# Editing an antibody against ThiS

Our target is the sulfur carrier protein ThiS: MNISVNGRPARVDPGTALDALVRTLTAAPSGVAAAVNETVVPRTRWAATTLAEGDRVEVLTAVQGG

We start from this antibody Fv, numbered sequentially along each chain: VH: QVQLVQSGAEVKKPGSSVKVSCKASGGSLDIYLVSWVRQAPGQGLEWMGWIRPFLGKTNYAQKFQGRVIITADESSNTAYMELNSLKSEDTAVYYCAKGPVNPGYDDGGDNSYGREIWGQGTMVTVSS VL: DIVLTQTPLSLPVSLGDQASISCRSSQSLLDSNGNTFLHWYLQKPGQSPKLLIYKVSNRASGVPDRFSGSGSGTDFTLKISRVEAEDLGVYFCSQVTQHYPWTFGAGTKLELK

The two are predicted to dock like this:
Amino acid sequence: MNISVNGRPARVDPGTALDALVRTLTAAPSGVAAAVNETVVPRTRWAATTLAEGDRVEVLTAVQGG
Amino acid sequence: QVQLVQSGAEVKKPGSSVKVSCKASGGSLDIYLVSWVRQAPGQGLEWMGWIRPFLGKTNYAQKFQGRVIITADESSNTAYMELNSLKSEDTAVYYCAKGPVNPGYDDGGDNSYGREIWGQGTMVTVSS
Amino acid sequence: DIVLTQTPLSLPVSLGDQASISCRSSQSLLDSNGNTFLHWYLQKPGQSPKLLIYKVSNRASGVPDRFSGSGSGTDFTLKISRVEAEDLGVYFCSQVTQHYPWTFGAGTKLELK
């Protein structure tokens, strides 16, 4: 299943939830925001948010400049 | 179904190197942790190291530091383990395993542990 | 290194028996976040290891409910409520903690008597 993460192509297993992807990128316990297709997903819903083919995921930490 | 298919058995001389491949099908290695574990004949399991392919991070057991190189190629969906300066005691079956996305830490909902899968193993025999 | 000691090393059973396997750690596996990364694997003859139980008591995908895990700290137990022929093989415990290297027990062979 093909998605993008912060503009970078990535392949994930079918049925992968957003929380697995976020945990790959950061171990930070807080200060992490995630969005799928420009829609912010609250932390409490990451494990229930199943990714689909072509999803665009953005993961940001509170210390990222910008 | 996700499967890990490893390269075939190898017979090596002491002092040489081996590079074992581990290709994922039906799934991806990219965001997952890939571990390498070996099992000497009639013995238990010994962890060698892991790679987190998307991040390009590795961690090697101290015993193998300096002899092992674990890599991944995202385009071919394949991980590799290279073991250098082979000795007779390196004779073993070598396994790759696809496991958790973030090992050994805050896991309040990480389902990747419950979906760990192993390759079929690669026998490496080191003899003079 | 964390040493995991399994007992017994060999466990002869009849089909339908209850089986119990112990794994004792040389130090507590309870981490600073309250997690205990102690896992159980089954290796059937001629096969690679397969995950059965993760984090002490959670069954992996597709693992029957006759398998259960328990324990805390340094003492852990895997139980099989009624052994079936497909359960025969070698069982390993492992620890995946912040204390590298990750280690395995020596194994317990579940075999027909």
């Amino acid at each position: 299943m093909n998605i993008s993460v912060n503009g970078r192509p990535a392949r994930v297993d079918p049925g992968t939830a957003l929380d697995a992807l976020v945990r790959t990128l950061t171990a930070a316990p807080s200060g992490v925001a995630a969005a799928v297709n420009e829609t912010v997903v609250p932390r409490t819903r990451w494990a229930a948010t199943t990714l689909a083919e072509g999803d665009r995921v953005e993961v940001l930490t509170a210390v990222q400049g910008g | 179904q996700v499967q890990l298919v490893q390269s075939g058995a190898e017979v090596k001389k002491p002092g040489s190197s081996v590079k074992v491949s581990c290709k994922a099908s039906g799934g991806s290695l990219d965001i997952y942790l890939v571990s390498w574990v070996r099992q000497a004949p009639g013995q238990g399991l010994e962890w060698m190291g892991w790679i987190r392919p998307f991040l390009g991070k590795t961690n090697y057991a101290q015993k193998f530091q300096g002899r092992v190189i674990i890599t991944a190629d995202e385009s071919s969906n394949t991980a590799y383990m290279e073991l250098n300066s082979l000795k007779s005691e390196d004779t073993a079956v070598y396994y790759c395993a696809k496991g958790p996305v973030n090992p050994g830490y805050d896991d309040g909902g990480d389902n990747s542990y419950g979906r760990e899968i192993w390759g079929q193993g690669t026998m490496v025999t080191v003899s003079s | 290194d964390i040493v995991l000691t399994q007992t017994p090393l060999s466990l002869p059973v009849s089909l339908g028996d209850q089986a119990s396997i112990s794994c004792r750690s040389s130090q507590s596996l309870l981490d600073s976040n309250g997690n205990t990364f102690l896992h159980w694997y089954l290796q059937k003859p001629g096969q690679s290891p397969k995950l059965l139980i993760y984090k002490v008591s959670n069954r992996a995908s597709g693992v029957p409910d006759r398998f259960s895990g328990s324990g805390s700290g340094t003492d852990f137990t895997l139980k099989i409520s009624r052994v079936e022929a497909e359960d025969l093989g070698v069982y390993f415990c492992s620890q995946v903690t912040q204390h590298y290297p990750w280690t395995f027990g020596a194994g317990t062979k579940l075999e027909l008597k």

Every structure and binding outcome here is a computational prediction, and none has been measured.

## 1. Heavy Y32G and G108L

We begin with heavy Tyr32 in CDR-H1, which rests against target Asp13 and hydrogen-bonds to Thr16, and heavy Gly108 in CDR-H3, which grazes target Arg23. Against the working design, this pair likely loses on predicted binding.

The variant has no reliable placement, so we cannot read its contacts. Glycine may loosen CDR-H1, or leucine may crowd CDR-H3. We keep the starting design.

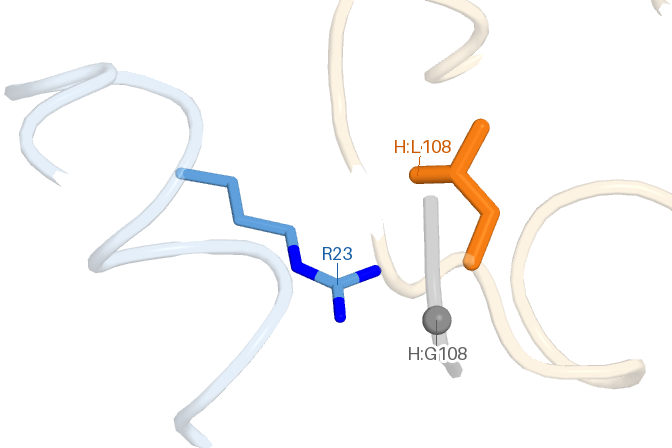
Heavy G108L is overlaid on the earlier pose near target Arg23, with the old side chain gray, the new one orange and target residues blue. Dashes in these pictures mark polar contacts in a single prediction; the text counts only contacts that most of the models share.

## 2. Heavy G27N, Y32F, V101M and G108Y

In CDR-H1, heavy Gly27 brushes target Asp13, and heavy Tyr32 meets target Asp13 and Thr16. In CDR-H3, heavy Val101 sits against target Ala20 and Arg23, with heavy Gly108 just reaching that arginine. Checked in silico, the set looks like a downgrade.

The bound arrangement is uncertain. Three positions grow and two flexible glycines disappear, so strain is plausible, though we cannot locate it.

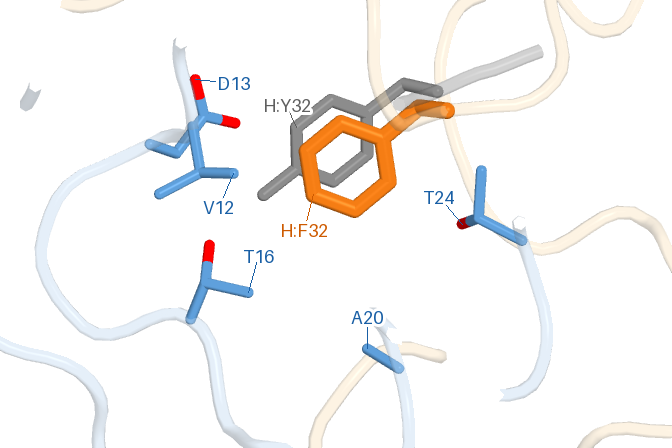
Heavy Y32F appears with target Val12, Asp13, Thr16, Ala20 and Thr24.

## 3. Heavy S28L and Y32H

Heavy Ser28, in CDR-H1, lies along target Arg11 and Val12. Its hydroxyl bonds to that arginine's backbone, and its own backbone bonds to target Asp13, which heavy Tyr32 also touches. This variant is predicted to bind less tightly than the working design.

No trustworthy pose emerges. Both edits reshape the surface facing target Asp13, and either could be responsible.

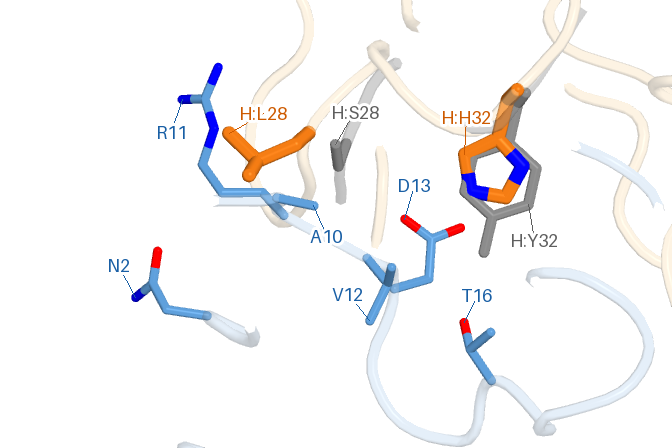
Heavy S28L and Y32H are overlaid on the earlier pose beside target Arg11, Val12, Asp13 and Thr16.

## 4. Heavy S28D and D110L

Now we pair heavy Ser28, on the target's Arg11 strand, with heavy Asp110, which leans on target Arg23 from CDR-H3. The prediction: a worse binder.

The model cannot place it with confidence. Perhaps the new aspartate is repelled by target Asp13, or leucine is a poorer neighbor for target Arg23 than an acid is.

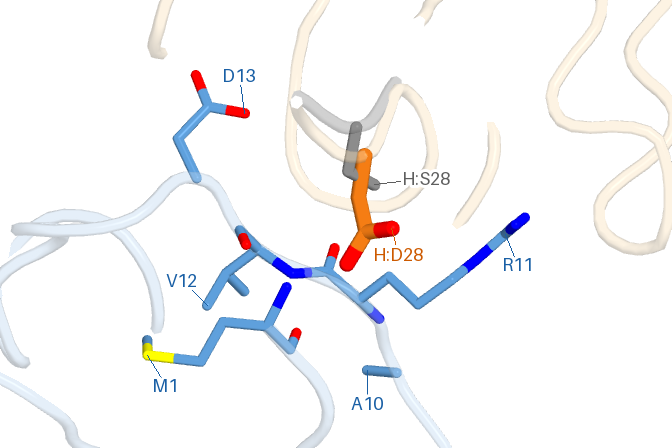
Heavy S28D is overlaid on the earlier pose near target Arg11, Val12 and Asp13.

## 5. Heavy Y32F and F54I

Heavy Phe54, in CDR-H2, covers target Val5, Arg8, Ala10 and Leu25, and its backbone bonds to that arginine. The other edit removes the hydroxyl of heavy Tyr32, next to target Thr16. According to the prediction, the pair makes the antibody worse at holding ThiS.

We get no dependable complex. A branched isoleucine may cover this largely nonpolar patch less well than a flat ring, but that edit is not tested alone.

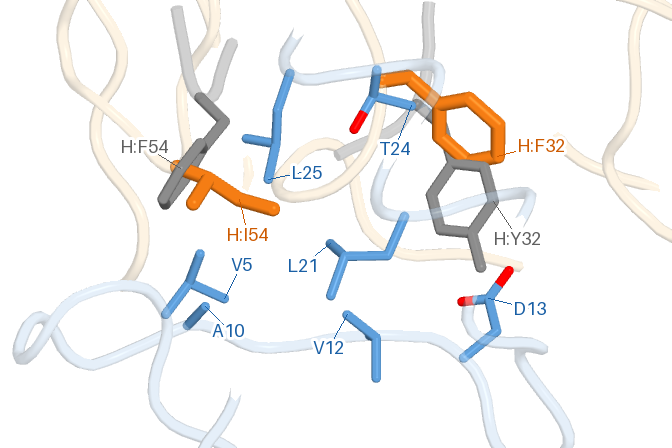
Heavy F54I and Y32F are shown with target Val5, Ala10, Asp13 and Leu25.

## 6. Heavy G26R and L55P

Heavy Gly26, in CDR-H1, skims target Pro14, while heavy Leu55, in CDR-H2, skims target Thr24 and Leu25. Versus the working design, this variant is expected to be the weaker binder.

Its position on ThiS is unresolved, and such faint original contacts explain little. Losing a glycine or adding a proline restricts the backbone, so loop shape may be the issue.

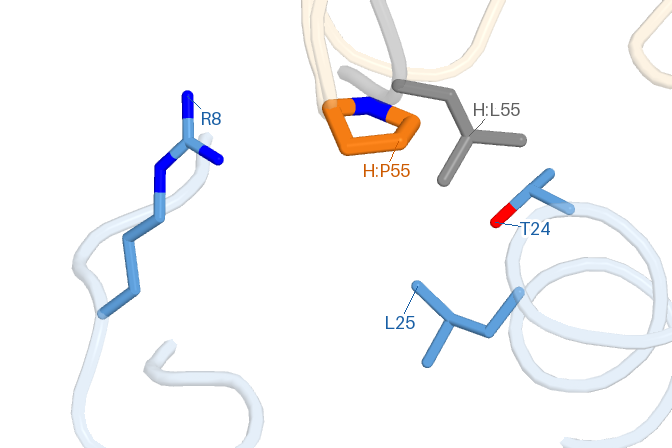
Heavy L55P is drawn with target Arg8, Thr24 and Leu25.

## 7. Heavy G109F and D110E

These CDR-H3 neighbors face a target helix. Heavy Gly109 lightly touches target Asp19 and Arg23, and heavy Asp110 rests on that arginine. Against the working design, the pair likely ties on predicted binding.

Heavy Phe109 now lies against both target residues, while heavy Glu110 makes no lasting contact. Elsewhere, heavy Tyr32 picks up target Val12, and heavy Asn102 bonds to the backbone of target Thr26. Gains and losses may cancel, and we keep neither edit.

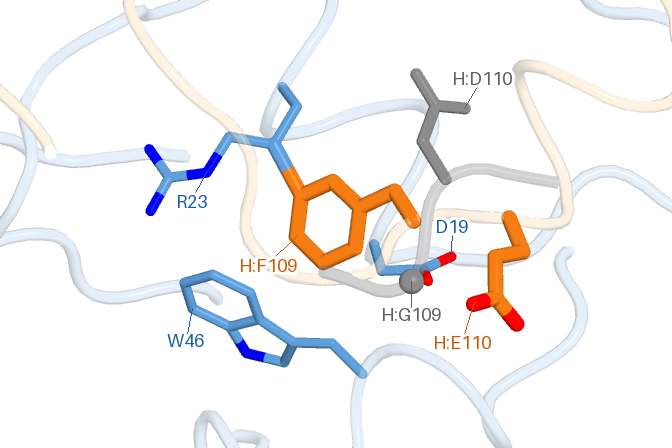
Heavy G109F and D110E appear with target Asp19, Arg23 and Trp46.

## 8. Heavy S28V and I31Y

Heavy Ile31, in CDR-H1, nestles among target Val12, Leu21 and Thr24, and its backbone bonds to that threonine. Heavy Ser28 lies along target Arg11 and Val12. On computational inspection, these edits look like a step down.

There is no convincing pose. The hollow between the target's strand and helix may suit isoleucine's shape better than a long ring, although the valine could also be at fault.

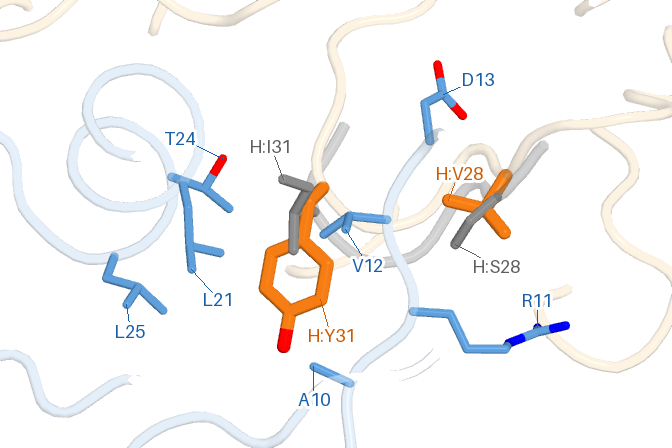
Heavy I31Y and S28V are shown with target Arg11, Val12, Leu21 and Thr24.

## 9. Heavy D30E, I31L, V101L and G109Y

Heavy Asp30, in CDR-H1, holds target Arg11 through packing, a salt bridge and a bond to its backbone. Heavy Ile31 occupies the hollow by target Leu21, heavy Val101 meets target Ala20 and Arg23, and heavy Gly109 grazes target Asp19 and Arg23. This variant is expected to bind more loosely than the working design.

Its docking is uncertain. Three of these edits preserve chemical character but alter reach or branching, so exact shape may matter. The starting design remains our working design.

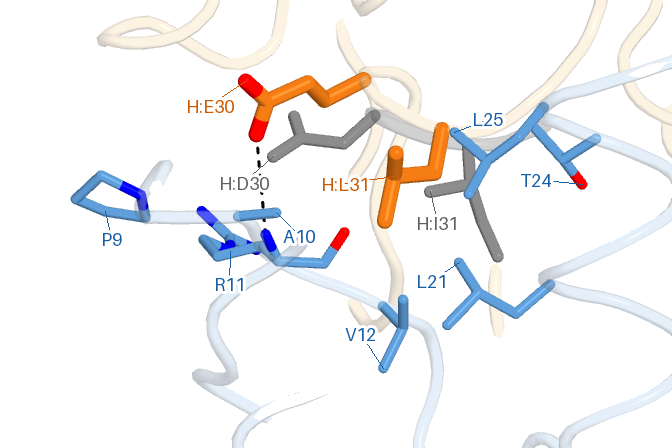
Heavy I31L and D30E appear with target Arg11, Val12, Leu21 and Thr24.

## 10. Heavy G108P and G114Q

Both sites are in CDR-H3, where heavy Gly108 brushes target Arg23 and heavy Gly114 has no consistent partner on ThiS. The prediction: essentially no change in binding.

Neither new residue engages the target steadily, which may be why the loop tolerates them. We do not adopt this variant.

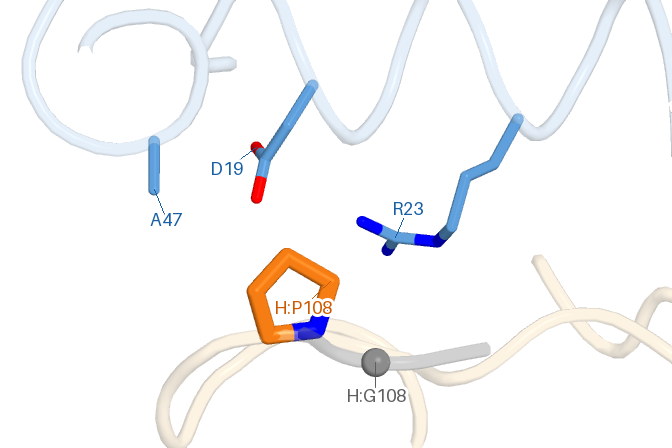
Heavy G108P is shown near target Asp19, Arg23 and Ala47, with the old binder overlaid on the new pose.

## 11. Heavy S28Y and G108P

We return to heavy Ser28, with its bonds to target Arg11 and Asp13, and heavy Gly108, at the fringe of target Arg23. According to the prediction, these edits make the antibody better at holding ThiS.

Heavy Tyr28 gives up the bond to target Arg11's backbone but still lies against Arg11 and Val12 and keeps its backbone bond to Asp13. Heavy Pro108 makes no stable contact. A broad ring may cover the arginine in a way leucine, aspartate and valine cannot. Since the proline also appeared in a tie, tyrosine is the likelier contributor, though it is not isolated. Both edits enter the working design.

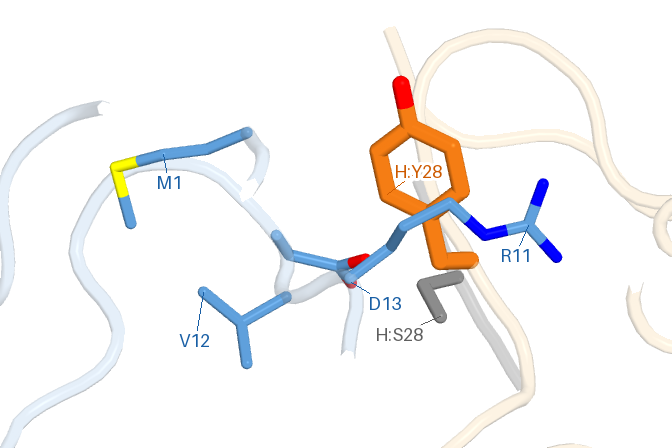
Heavy S28Y is drawn with target Met1, Arg11, Val12 and Asp13.

## 12. Heavy Y32V, N102R, D107E and P108G

In our new working design, heavy Tyr32 touches target Asp13 and bonds to its backbone and to Thr16. In CDR-H3, heavy Asn102 grazes target Ala27, heavy Asp107 forms salt bridges with target Arg23 and Arg43, and heavy Pro108 has no steady partner. Versus that design, this variant is predicted to be the stronger binder.

The new residues make only glancing contacts: heavy Val32 with target Thr24, heavy Arg102 with target Ala27, and heavy Glu107 and Gly108 with target Ala47. That hardly explains the gain. But heavy Ile31 now reaches target Val5 and Ala10, and heavy Leu55 settles against target Leu25, so the antibody may seat better on the nonpolar patch. Evidently tyrosine is not essential at heavy position 32. We carry all four edits forward.

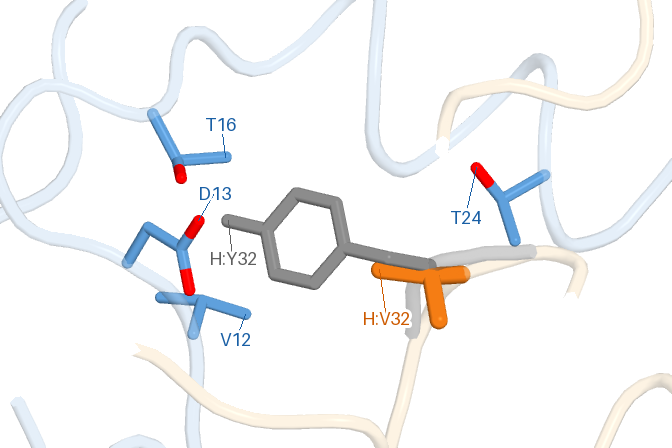
Heavy Y32V appears with target Val12, Asp13, Thr16 and Thr24.

## 13. Heavy E107D and light N33I

Heavy Glu107 just reaches target Ala47, and light Asn33, in CDR-L1, just reaches target Pro29. Against the working design, the pair likely comes out even on computed binding.

Heavy Asp107 only skims target Arg23 and Arg43, and light Ile33 finds no regular partner. Heavy Ile31 gains target Leu25, heavy Arg102 closes on target Ala27, and heavy Asn111 bonds to target Ala47's backbone, while heavy Val101 loses target Thr24. These shifts seem to have little net effect, and we keep neither edit.

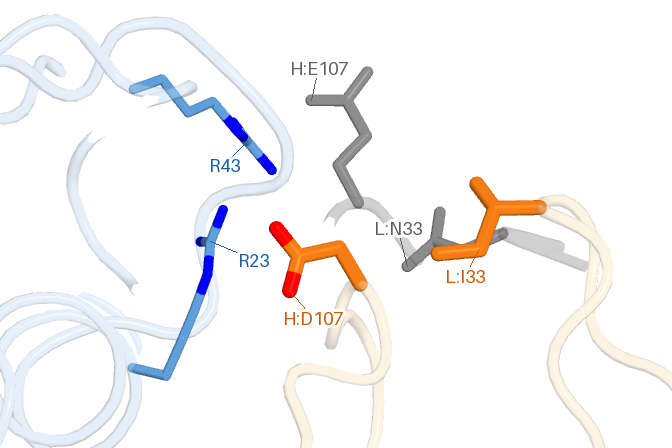
Heavy E107D and light N33I are shown with target Arg23 and Arg43, with the old binder overlaid on the new pose.

## 14. Heavy R52L and Y105L

Heavy Arg52, in CDR-H2, bonds to the backbone of target Gly66, and heavy Tyr105, in CDR-H3, leans on target Arg23. Checked in silico, this looks like a major upgrade.

Heavy Leu52 rests on target Thr24. Heavy Leu105 tucks in among target Ala28, Pro29, Val32, Arg43 and Trp46, and its backbone bonds to Arg23. Heavy Ile31 gains target Leu25, heavy Val101 moves from target Thr24 to Arg23, and heavy Arg102 bonds to target Thr24's backbone. Heavy Phe54 lets go of target Leu25.

A compact leucine may enter a largely nonpolar pocket that tyrosine fits poorly, shielding it from water. That is an inference, since the leucines arrive together. Both join the working design.

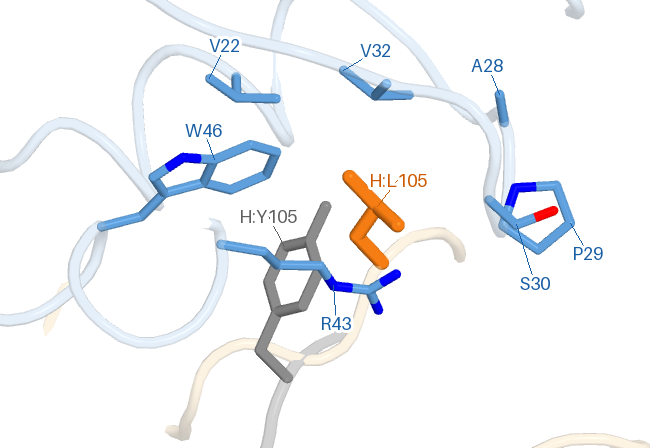
Heavy Y105L is shown among target Ala28, Pro29, Val32, Arg43 and Trp46, with the old binder overlaid on the new pose.

## 15. Heavy K57R, K98M, P103S and Y113F

Heavy Lys57, in CDR-H2, bonds to the backbone of target Gly65. In CDR-H3, heavy Lys98 forms a salt bridge with target Asp13, heavy Pro103 brushes target Ala27, and heavy Tyr113 brushes target Arg23. This variant is predicted to bind far less tightly than the working design.

No reliable complex emerges. Methionine cannot keep the salt bridge, and serine may loosen the loop leading to heavy Leu105, but we cannot divide the blame. The working design stands.

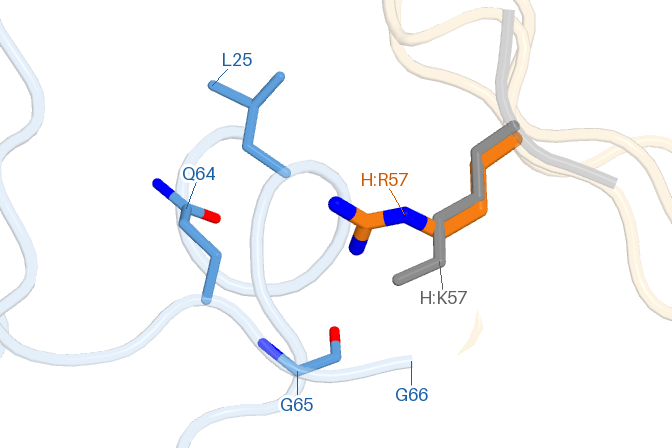
Heavy K57R is overlaid on the earlier pose near target Leu25, Gln64, Gly65 and Gly66.

## What ThiS wants from a binder

Our best design is variant 14, with heavy S28Y, Y32V, R52L, N102R, Y105L and D107E and an unchanged light chain. It has a confidently modelled interface and is predicted to bind far better than the start.

Here is its sequence: VH: QVQLVQSGAEVKKPGSSVKVSCKASGGYLDIVLVSWVRQAPGQGLEWMGWILPFLGKTNYAQKFQGRVIITADESSNTAYMELNSLKSEDTAVYYCAKGPVRPGLDEGGDNSYGREIWGQGTMVTVSS VL: DIVLTQTPLSLPVSLGDQASISCRSSQSLLDSNGNTFLHWYLQKPGQSPKLLIYKVSNRASGVPDRFSGSGSGTDFTLKISRVEAEDLGVYFCSQVTQHYPWTFGAGTKLELK

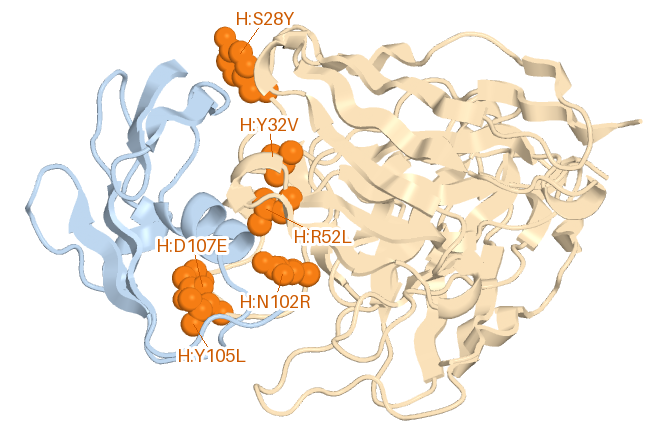
The final complex shows the target in pale blue and the binder in pale orange, with side chains that differ from the start as orange spheres.

The predictions favor well-fitted nonpolar side chains in two places. Heavy Ile31 and Phe54 cover the patch between strand and helix, around target Val5, Ala10, Leu21 and Leu25, with heavy Leu52 nearby on target Thr24. Heavy Leu105 fills the pocket by target Pro29, Val32 and Trp46. Along the strand, they favor an aromatic ring at heavy position 28, over target Arg11 and Val12.

Around these sites, the favored design matches charges. Heavy Asp30, Asp106 and Glu107 pair with target Arg11, Arg23 and Arg43 respectively, and heavy Lys98 pairs with target Asp13. Heavy Lys57, Arg102 and Asn111 add hydrogen bonds to the target's backbone.

The predictions argue against reshaping heavy Asp30, Ile31 or Phe54, removing heavy Lys98's charge, or putting bulk at heavy position 108. Each warning comes from combined edits, so treat it as provisional. Above all, the predictions favor filling the target's nonpolar hollows, even when that costs a hydrogen bond.